The target is a peptidyl-prolyl cis-trans isomerase from Myxococcia.

Target sequence: MKIGPNSVVSLNYQLRLNDDNEIIDSSGDGSFTIMVGHGNIIPGLESQLLGLEGGASKDVTVQPKDGYGVRDKAKVIGMPRSQLPDDFVVEVGVPLELEDQKGHSFMVWVAGTEGDDVVLDGNHPLAGETLHFSVTIVTVRAASKEELAHGHVHGAGGHHH

Starting minibinder: QLEIRIRLDERALASARRYFERQGMGGWRYLERLWRRTKRPPRDITIPVADEAMPALRALLELLERELAQ

A model of the two together, with the target as the first chain:
């Protein structure tokens, strides 16, 4: 069966960035399962899976605009360290979850310090990166009527991670 | 006065430190682990934003809020 809209696909992947060959993310020891056309993976990767069958392997390059976006320097700001509790660990990569008064949550990251300021970065950690995926398709099936009605994969390997 | 809630999870700190020590820029798996693997409530920190810091943080929030609305 070839991958198309509403296919349920189990796959393995490895992700590398353009400037080194280290694997920065992977499906791990088990397969990763998605339903095509339902936003389970970035569109730049999903579009490259169309027409593949079980057992196929493909190397996919995703440019920032089709991945996690280009970096926006307006999302990098300085905040006085005095605004944070004294026992707060200020290290590069420390995540901060910001919540506005309407209850919306946003993730930002400590990018460093400049003088008395902590530098915060609101860009996705992979923003601006060219993404190199190695994908192996394990199985392809049609979604069941129940899965289509619920809009998600049922059973082991669904999107419960 | 503007108040920003900052949520922090000790598991997320450990994972972020390890991640950045290795490679720096592969954070979507880390972000997913933070959100899905946290079983206890994050530590809520409410920080009054001082006026001199407020323009930059407010501008960041407005930018992020606009992207959410799109």
């Amino acid at each position: 069966m070839k991958i198309g809209p509403n296919s349920v696909v189990s796959l393995n992947y490895q992700l590398r960035l353009n400037d080194d060959n280290e694997i920065i993310d992977s499906s791990g020891d088990g397969s990763f399962t998605i339903m095509v056309g339902h936003g389970n993976i970035i569109p730049g990767l999903e579009s490259q899976l169309l027409g593949l069958e079980g057992g196929a392997s493909k190397d996919v390059t995703v440019q920032p605009k089709d991945g996690y976006g280009v970096r926006d320097k307006a999302k990098v700001i300085g905040m006085p360290r005095s605004q944070l509790p004294d026992d707060f660990v200020v290290e590069v990569g420390v995540p901060l979850e910001l919540e506005d008064q309407k209850g919306h949550s946003f993730m930002v990251w400590v990018a460093g310090t400049e003088g008395d300021d902590v530098v915060l970065d609101g860009n996705h950690p992979l923003a601006g990166e060219t993404l190199h995926f190695s994908v192996t398709i394990v199985t392809v099936r049609a979604a069941s009527k129940e899965e289509l009605a619920h809009g998600h994969v049922h059973g082991a390997g669904g999107h419960h991670h | 006065q503007l108040e920003i809630r900052i949520r922090l999870d000790e598991r997320a700190l450990a994972s972020a430190r390890r991640y950045f020590e290795r490679q720096g820029m592969g954070g979507w798996r880390y972000l997913e682990r933070l959100w899905r693997r946290t079983k206890r409530p994050p530590r809520d920190i409410t920080i009054p934003v001082a006026d001199e810091a407020m323009p930059a943080l407010r501008a960041l929030l407005e930018l992020l809020e606009r992207e959410l609305a799109q």

All structures and changes in binding described here are computed, and none has been measured.

## Step 1: Arg17Glu/Leu63Met

Each step modifies the template, meaning the best design so far. Binder Arg17, in helix 1, has no steady partner, while Leu63, in helix 3, rests on target Ala74 and Lys75. The variant is predicted to keep about the same affinity, so the template stays. Glu17 finds no partner either, and Met63 covers the same patch, probably because one flexible hydrophobic side chain can replace another there.

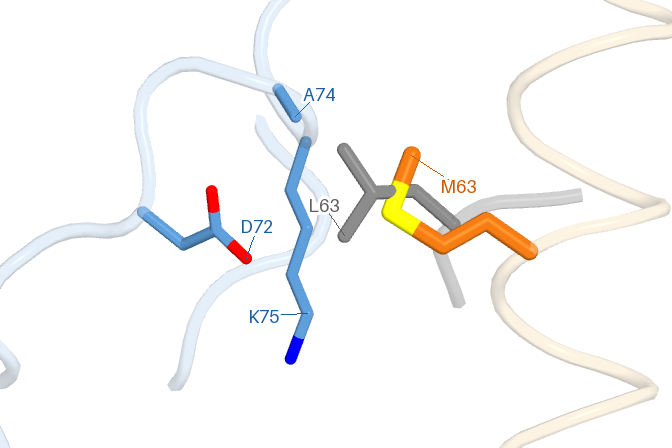
Leu63Met near target Asp72, Ala74 and Lys75, with the old side chain gray, the new one orange and target residues blue. Only one of the repeated predictions is pictured each time, with dashes for its possible hydrogen bonds; the text follows the consensus of the predictions, so the two can differ.

## Step 2: Arg29His/Leu31Ala

In binder helix 2, Arg29 lies against target Asp25 and Leu31 against target Trp109. With these swaps, the modelled complex holds about as well as before, and neither is kept. Both contacts disappear and the binder shifts, suggesting that they contribute little at this stage.

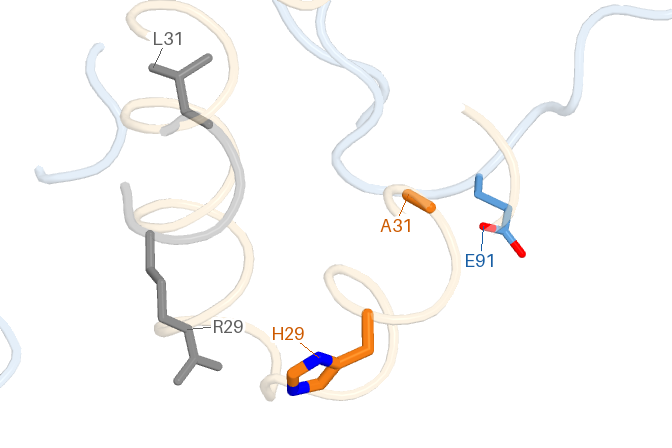
Arg29His/Leu31Ala with target Glu91, the old binder superposed on the new pose.

## Step 3: Tyr30Thr

Binder Tyr30, also in helix 2, makes no consistent contact. The prediction marks this swap as probably neutral, leaving the template unchanged. Thr30 is equally unengaged. The pose moves and binder Arg7 loses its salt bridge to target Glu97, without an evident net cost.

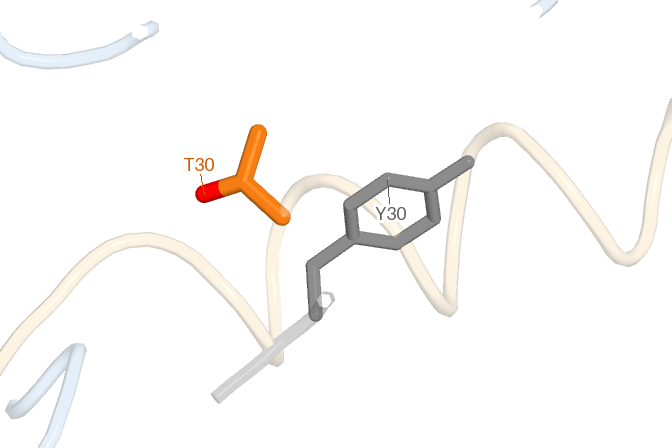
Tyr30Thr, the old binder superposed on the new pose, with no target residue near enough to draw.

## Step 4: Tyr19Leu

Binder Tyr19, in helix 1, has no regular partner on the target. The computed strength of binding persists, and the swap is not adopted. Leu19 also stays clear of the target, although neighboring Phe20 now reaches target Pro125. The ring appears dispensable in this pose.

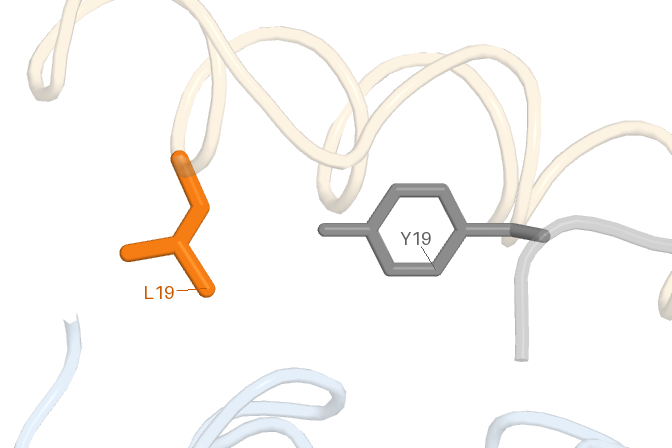
Tyr19Leu, the old binder superposed on the new pose, with no target residue within drawing range.

## Step 5: Leu60Arg/Leu63Lys

In binder helix 3, Leu60 sits on target Lys75 and Ile77, and Leu63 on target Ala74 and Lys75. Predicted affinity worsens, so the leucines remain. The variant cannot be placed reliably, which leaves its contacts unknown. Positive charges replacing hydrophobic packing beside a target lysine are a plausible cause, but neither swap can be singled out.

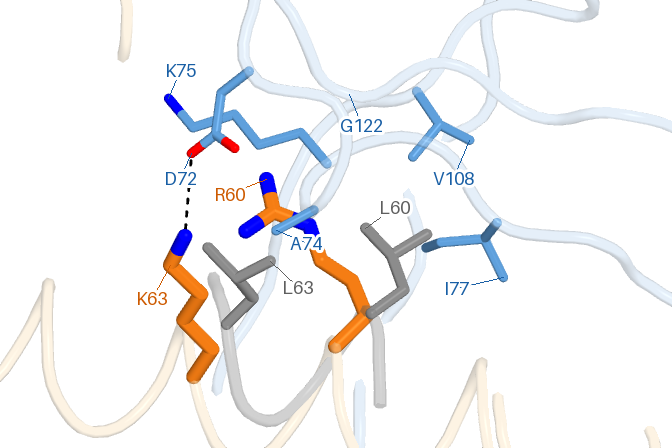
Leu60Arg/Leu63Lys with target residues including Ala74, Lys75 and Ile77.

## Step 6: Gly26Ile

Binder Gly26, in the loop between helices 1 and 2, has no side chain and no steady contact. Predicted affinity is raised greatly, and this variant becomes the template.

Ile26 nestles among target Tyr13, Phe32, Ile41 and Phe133, and its backbone hydrogen-bonds to target Tyr68. The pose shifts too, bringing binder Ile6 onto target Met79 and binder Leu8 onto target Pro85 and Leu96. The likely explanation is that isoleucine fills a largely aromatic pocket that glycine leaves empty, burying nonpolar surface and anchoring the loop.

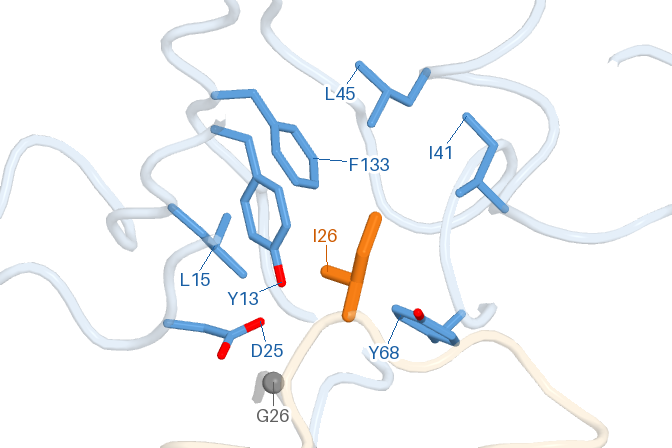
Gly26Ile among target Tyr13, Ile41, Tyr68 and Phe133, the old binder superposed on the new pose.

## Step 7: Leu61Phe

Binder Leu61, in helix 3, touches target Leu98 and Phe106. The variant is expected to lose affinity and is dropped. Phe61 keeps both partners and extends to target Glu99 and Asp100, but binder Met54 comes off target Pro80 and Gln83, and binder Leu68 off target His104. The larger ring may be levering the helix out of its seat.

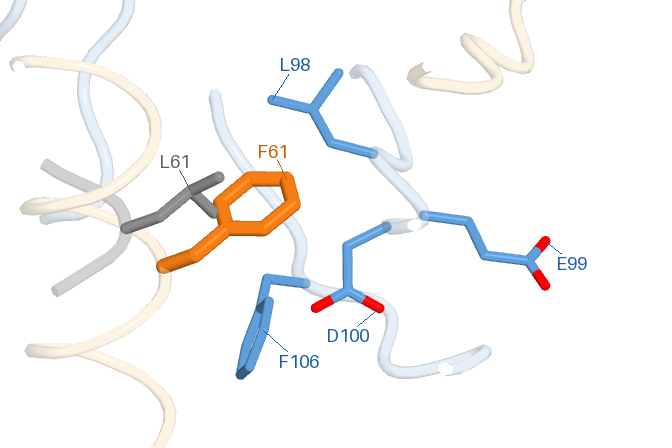
Leu61Phe beside target Leu98, Glu99, Asp100 and Phe106.

## Step 8: Ser15Tyr/Leu64Trp

Binder Ser15, in helix 1, hydrogen-bonds to target Glu97, while Leu64, in helix 3, lies against target Lys75 and Phe106. Owing to this pair, the modelled complex weakens sharply, and the template stands. No trustworthy pose emerges. Both swaps put bulky rings where smaller residues already meet the target, so crowding at either site is plausible.

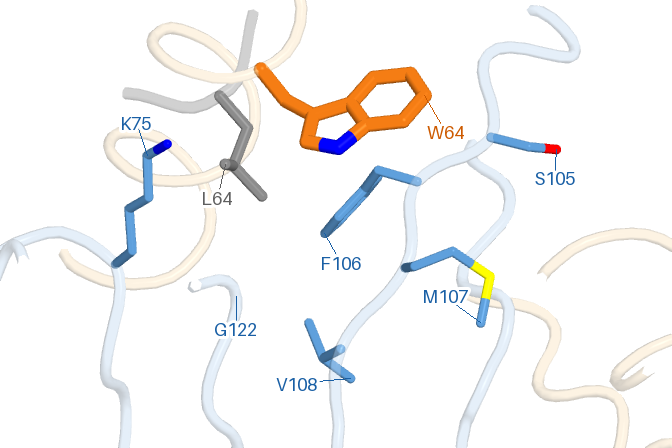
Leu64Trp with target residues including Lys75, Phe106 and Val108.

## Step 9: Glu3Pro/Arg43Tyr

Binder Glu3, in strand 1, only grazes target Glu99, Asp100 and Gln101. Arg43, in strand 2, rests on target Pro85 and forms a salt bridge with target Asp87. By prediction this is probably a worse binder, and it is set aside.

Tyr43 keeps target Pro85 and both packs against and hydrogen-bonds to target Asp87 and Phe88, while Pro3 just brushes target Gln101. Proline lacks a backbone NH and may disturb the strand, but the tyrosine could also be responsible.

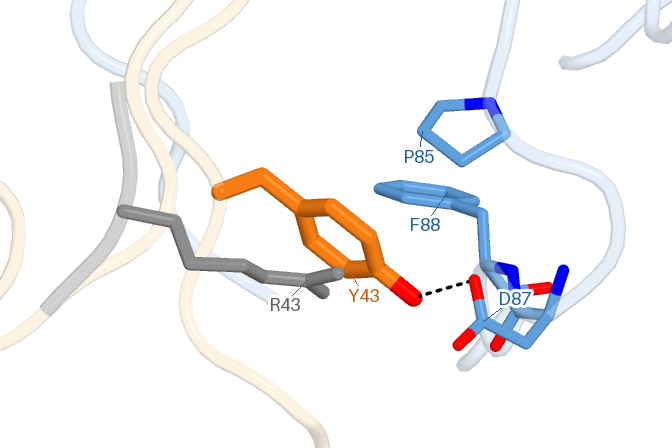
Arg43Tyr beside target Pro85, Asp87 and Phe88.

## Step 10: Ala16Ile/Glu65Arg

Binder Ala16, in helix 1, contacts target Pro95 and Trp109. Glu65, in helix 3, lies on target Phe106, near the like charge of target Asp100. The computed strength of binding shrinks, so neither swap is retained.

Arg65 makes a salt bridge with target Asp100, and Ile16 trades target Trp109 for Met107. Meanwhile, the backbone hydrogen bond between binder Arg5 and target Glu99 is lost, as is the packing of binder Ile6 on target Met79 and Leu98. Disruption along strand 1 may outweigh the new charge pair.

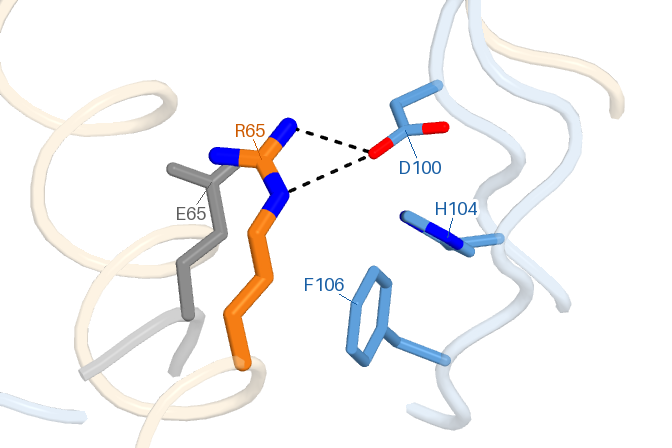
Glu65Arg beside target Asp100, His104 and Phe106.

## Step 11: Met25Gly

Binder Met25, next to the Ile26 anchor, only skims target Tyr13, Asp25, Phe32 and Asn40. Predicted affinity worsens a great deal, and methionine stays. Gly25 is also only loosely in touch, so local contacts do not explain the size of the loss. Glycine may make the loop too flexible to present Ile26 well.

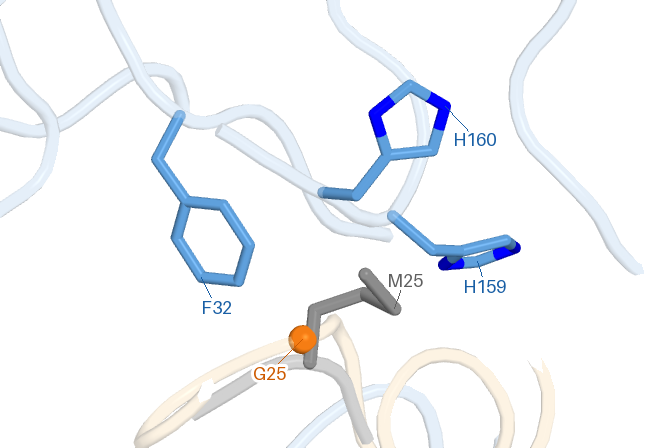
Met25Gly with target Phe32, His159 and His160.

## Step 12: Ile26Met

Binder Ile26 occupies the pocket of target Tyr13, Phe32, Ile41 and Phe133. Relative to the template, modelled affinity is lowered, so isoleucine remains. Met26 keeps those partners and the backbone bond to target Tyr68, and also reaches target Leu45, but binder Ile6, Leu8 and Leu68 lose contacts elsewhere. A compact, branched side chain probably seats the binder better than a longer, floppier one.

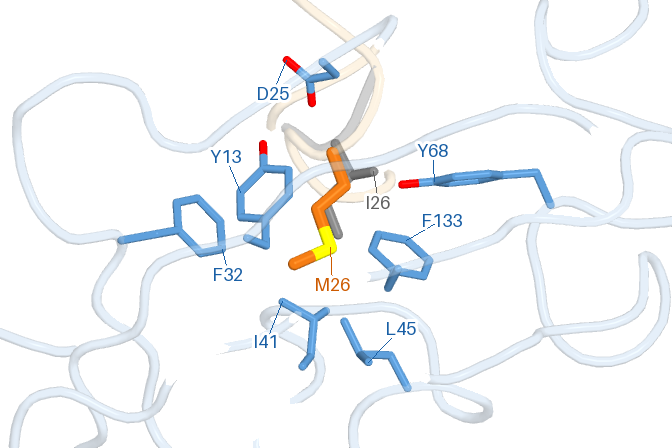
Ile26Met among target residues including Tyr13, Phe32, Ile41, Leu45 and Phe133.

## Step 13: Ala16Val/Leu68Met

Binder Ala16 sits on target Pro95 and Trp109, and Leu68, late in helix 3, on target His104 and Phe106. The variant is predicted to lose affinity and is not kept. Val16 exchanges target Trp109 for Met107, just as isoleucine did, and Met68 lets go of target His104. Position 16 may have little spare room, though the swap at 68 could also explain the loss.

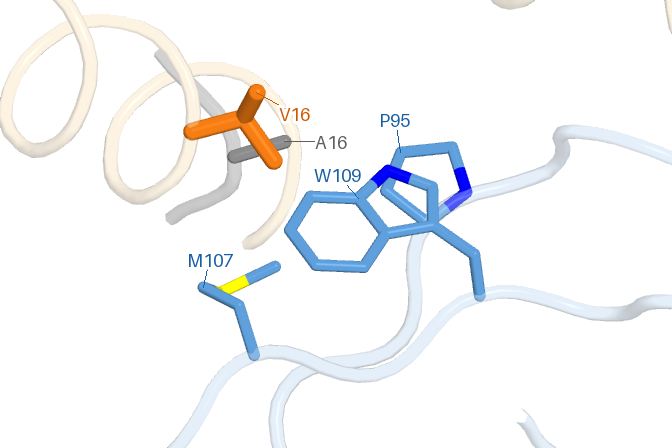
Ala16Val beside target Pro95, Met107 and Trp109.

## Step 14: Ile6Thr/Trp35Leu

Binder Ile6, in strand 1, contacts target Met79, Leu96 and Leu98, while Trp35, in helix 2, covers target Val94 and Pro95. With both replaced, the computed complex weakens, and the template is unchanged.

Thr6 touches target Phe88 and Leu96, and Leu35 holds only target Pro95. The pose shifts, and binder Arg5 and Arg7 lose their backbone bonds to target Glu99 and Glu97. Reduced hydrophobic bulk at either position may let the strand pairing slip.

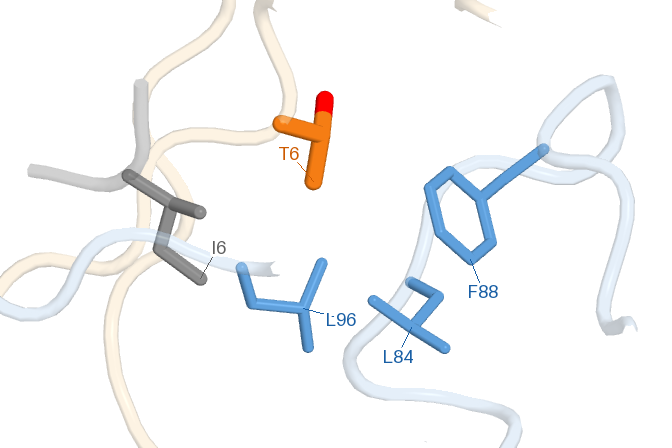
Ile6Thr near target Leu84, Phe88 and Leu96, the old binder superposed on the new pose.

## Step 15: Asp9Asn/Gln23His

Binder Asp9, in the loop after strand 1, has no steady partner, and Gln23, in helix 1, leans on target His124. The prediction marks the pair as probably a better binder, and both swaps enter the template.

Asn9 just brushes target Phe88, and His23 lightly touches target Tyr68 and His124, which does little to explain the gain. Removing a negative charge near an acidic target surface might help, but neither swap is tested alone.

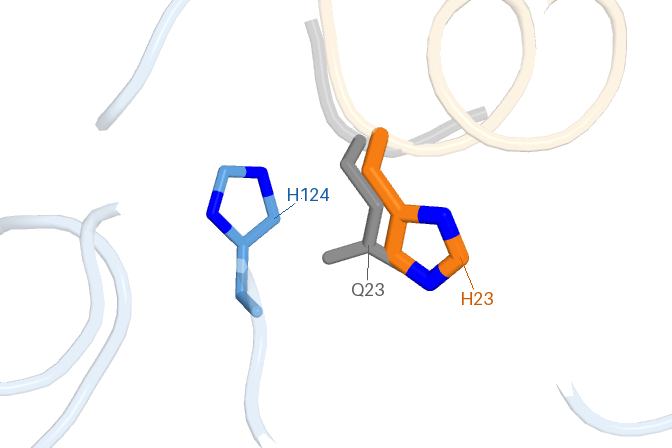
Gln23His beside target His124.

## Step 16: Arg43Ile

Binder Arg43 still rests on target Pro85 and pairs with target Asp87. The predicted strength of binding grows, and Ile43 joins the template.

Isoleucine gives up the salt bridge and packs against target Pro85 and Phe88, while binder Arg40 gains a salt bridge to target Glu91. A branched, strand-friendly hydrophobe probably suits this patch better than a flexible charge. Tyrosine also reached Phe88 in step 9, so either its shape or the accompanying proline may have cancelled any benefit.

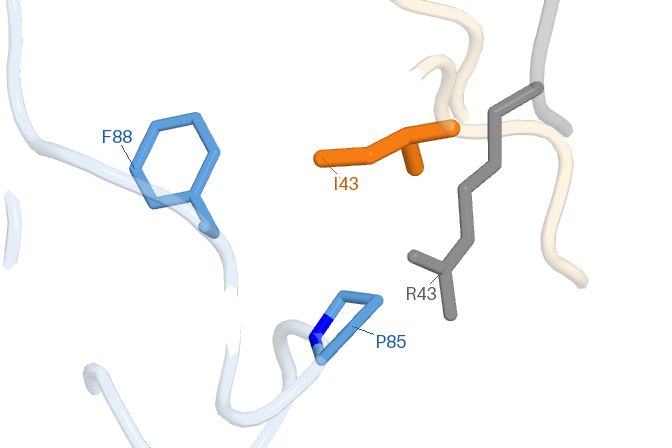
Arg43Ile beside target Pro85 and Phe88, the old binder superposed on the new pose.

## Step 17: Ala16Tyr/Glu65Lys

Binder Ala16 now touches target Pro95, and Glu65 remains on target Phe106 near Asp100. Modelled affinity worsens severely, and both swaps are discarded.

Tyr16 leaves target Pro95 for Met107 and Glu97, hydrogen-bonding to the latter, and Lys65 forms a salt bridge with target Asp100. Binder Ile4, Ile6 and Leu8 all lose contacts. As in step 10, a larger residue at 16 may be displacing strand 1, although a cost from the positive charge at 65 cannot be excluded.

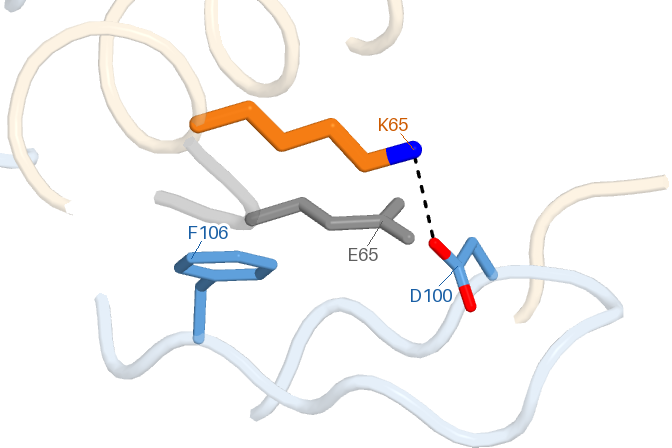
Glu65Lys beside target Asp100 and Phe106, the old binder superposed on the new pose.

## Step 18: Leu61Ile/Leu63Glu

In binder helix 3, Leu61 contacts target Leu98, and Leu63 target Ala74. Predicted affinity is neither raised nor lowered appreciably, so the template stays. Ile61 only grazes target Phe106, and Glu63 lies against target Lys75, near the like charge of target Asp72. Position 63 seems fairly tolerant, and 61 appears to accept a similar-sized residue more readily than a ring.

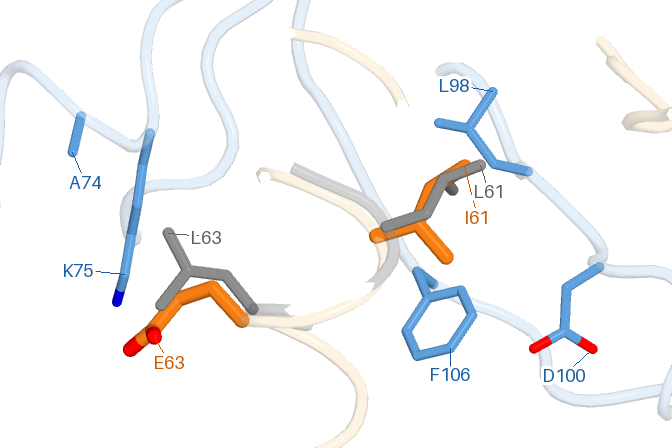
Leu61Ile/Leu63Glu with target Ala74, Lys75, Leu98, Asp100 and Phe106.

## What the predictions favor

The best design is the template from step 16, carrying Asp9Asn/Gln23His/Gly26Ile/Arg43Ile. It has a confidently modelled interface and is predicted to bind far better than the starting design.

Final sequence: QLEIRIRLNERALASARRYFERHGMIGWRYLERLWRRTKRPPIDITIPVADEAMPALRALLELLERELAQ

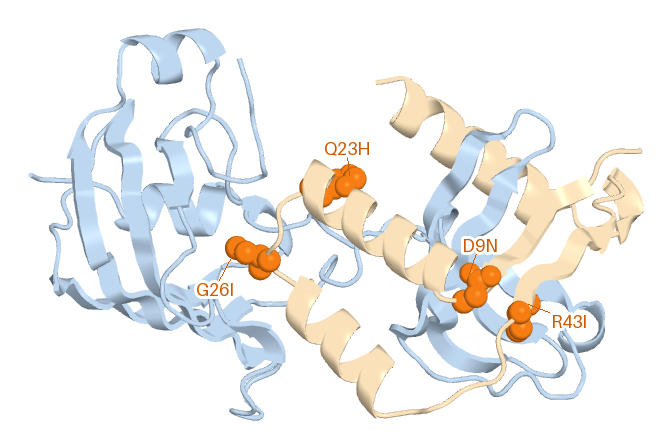
The whole final complex, with the target pale blue, the binder pale orange and side chains that differ from the start as orange spheres.

Above all, the predictions favor a branched hydrophobe at binder position 26, in the pocket of target Tyr13, Phe32, Tyr68 and Phe133. Isoleucine beats both glycine and methionine there, and neighboring Met25 should not become glycine. Isoleucine is also favored at binder position 43, against target Pro85 and Phe88. Binder Asn9 and His23 are supported only as a pair.

Binder strand 1 pairs its backbone with target Glu97 and Glu99, while its Ile4, Ile6 and Leu8 cover a hydrophobic surface including target Met79, Leu96 and Leu98. Helix 3 lays aliphatic residues at 60, 61, 64 and 68 across target Ile77, Leu98 and Phe106. Binder Tyr19 and Tyr30 both touch the target in the final model, so their early tolerance may no longer hold.

The predictions disfavor a ring at binder position 61. With less certainty, because the swaps come in pairs, they also argue against enlarging binder Ser15, Ala16 or Leu64, shrinking Ile6 or Trp35, placing proline in strand 1, and putting positive charge at 60 and 63 or at 65. An added contact or salt bridge is not enough when packing elsewhere suffers.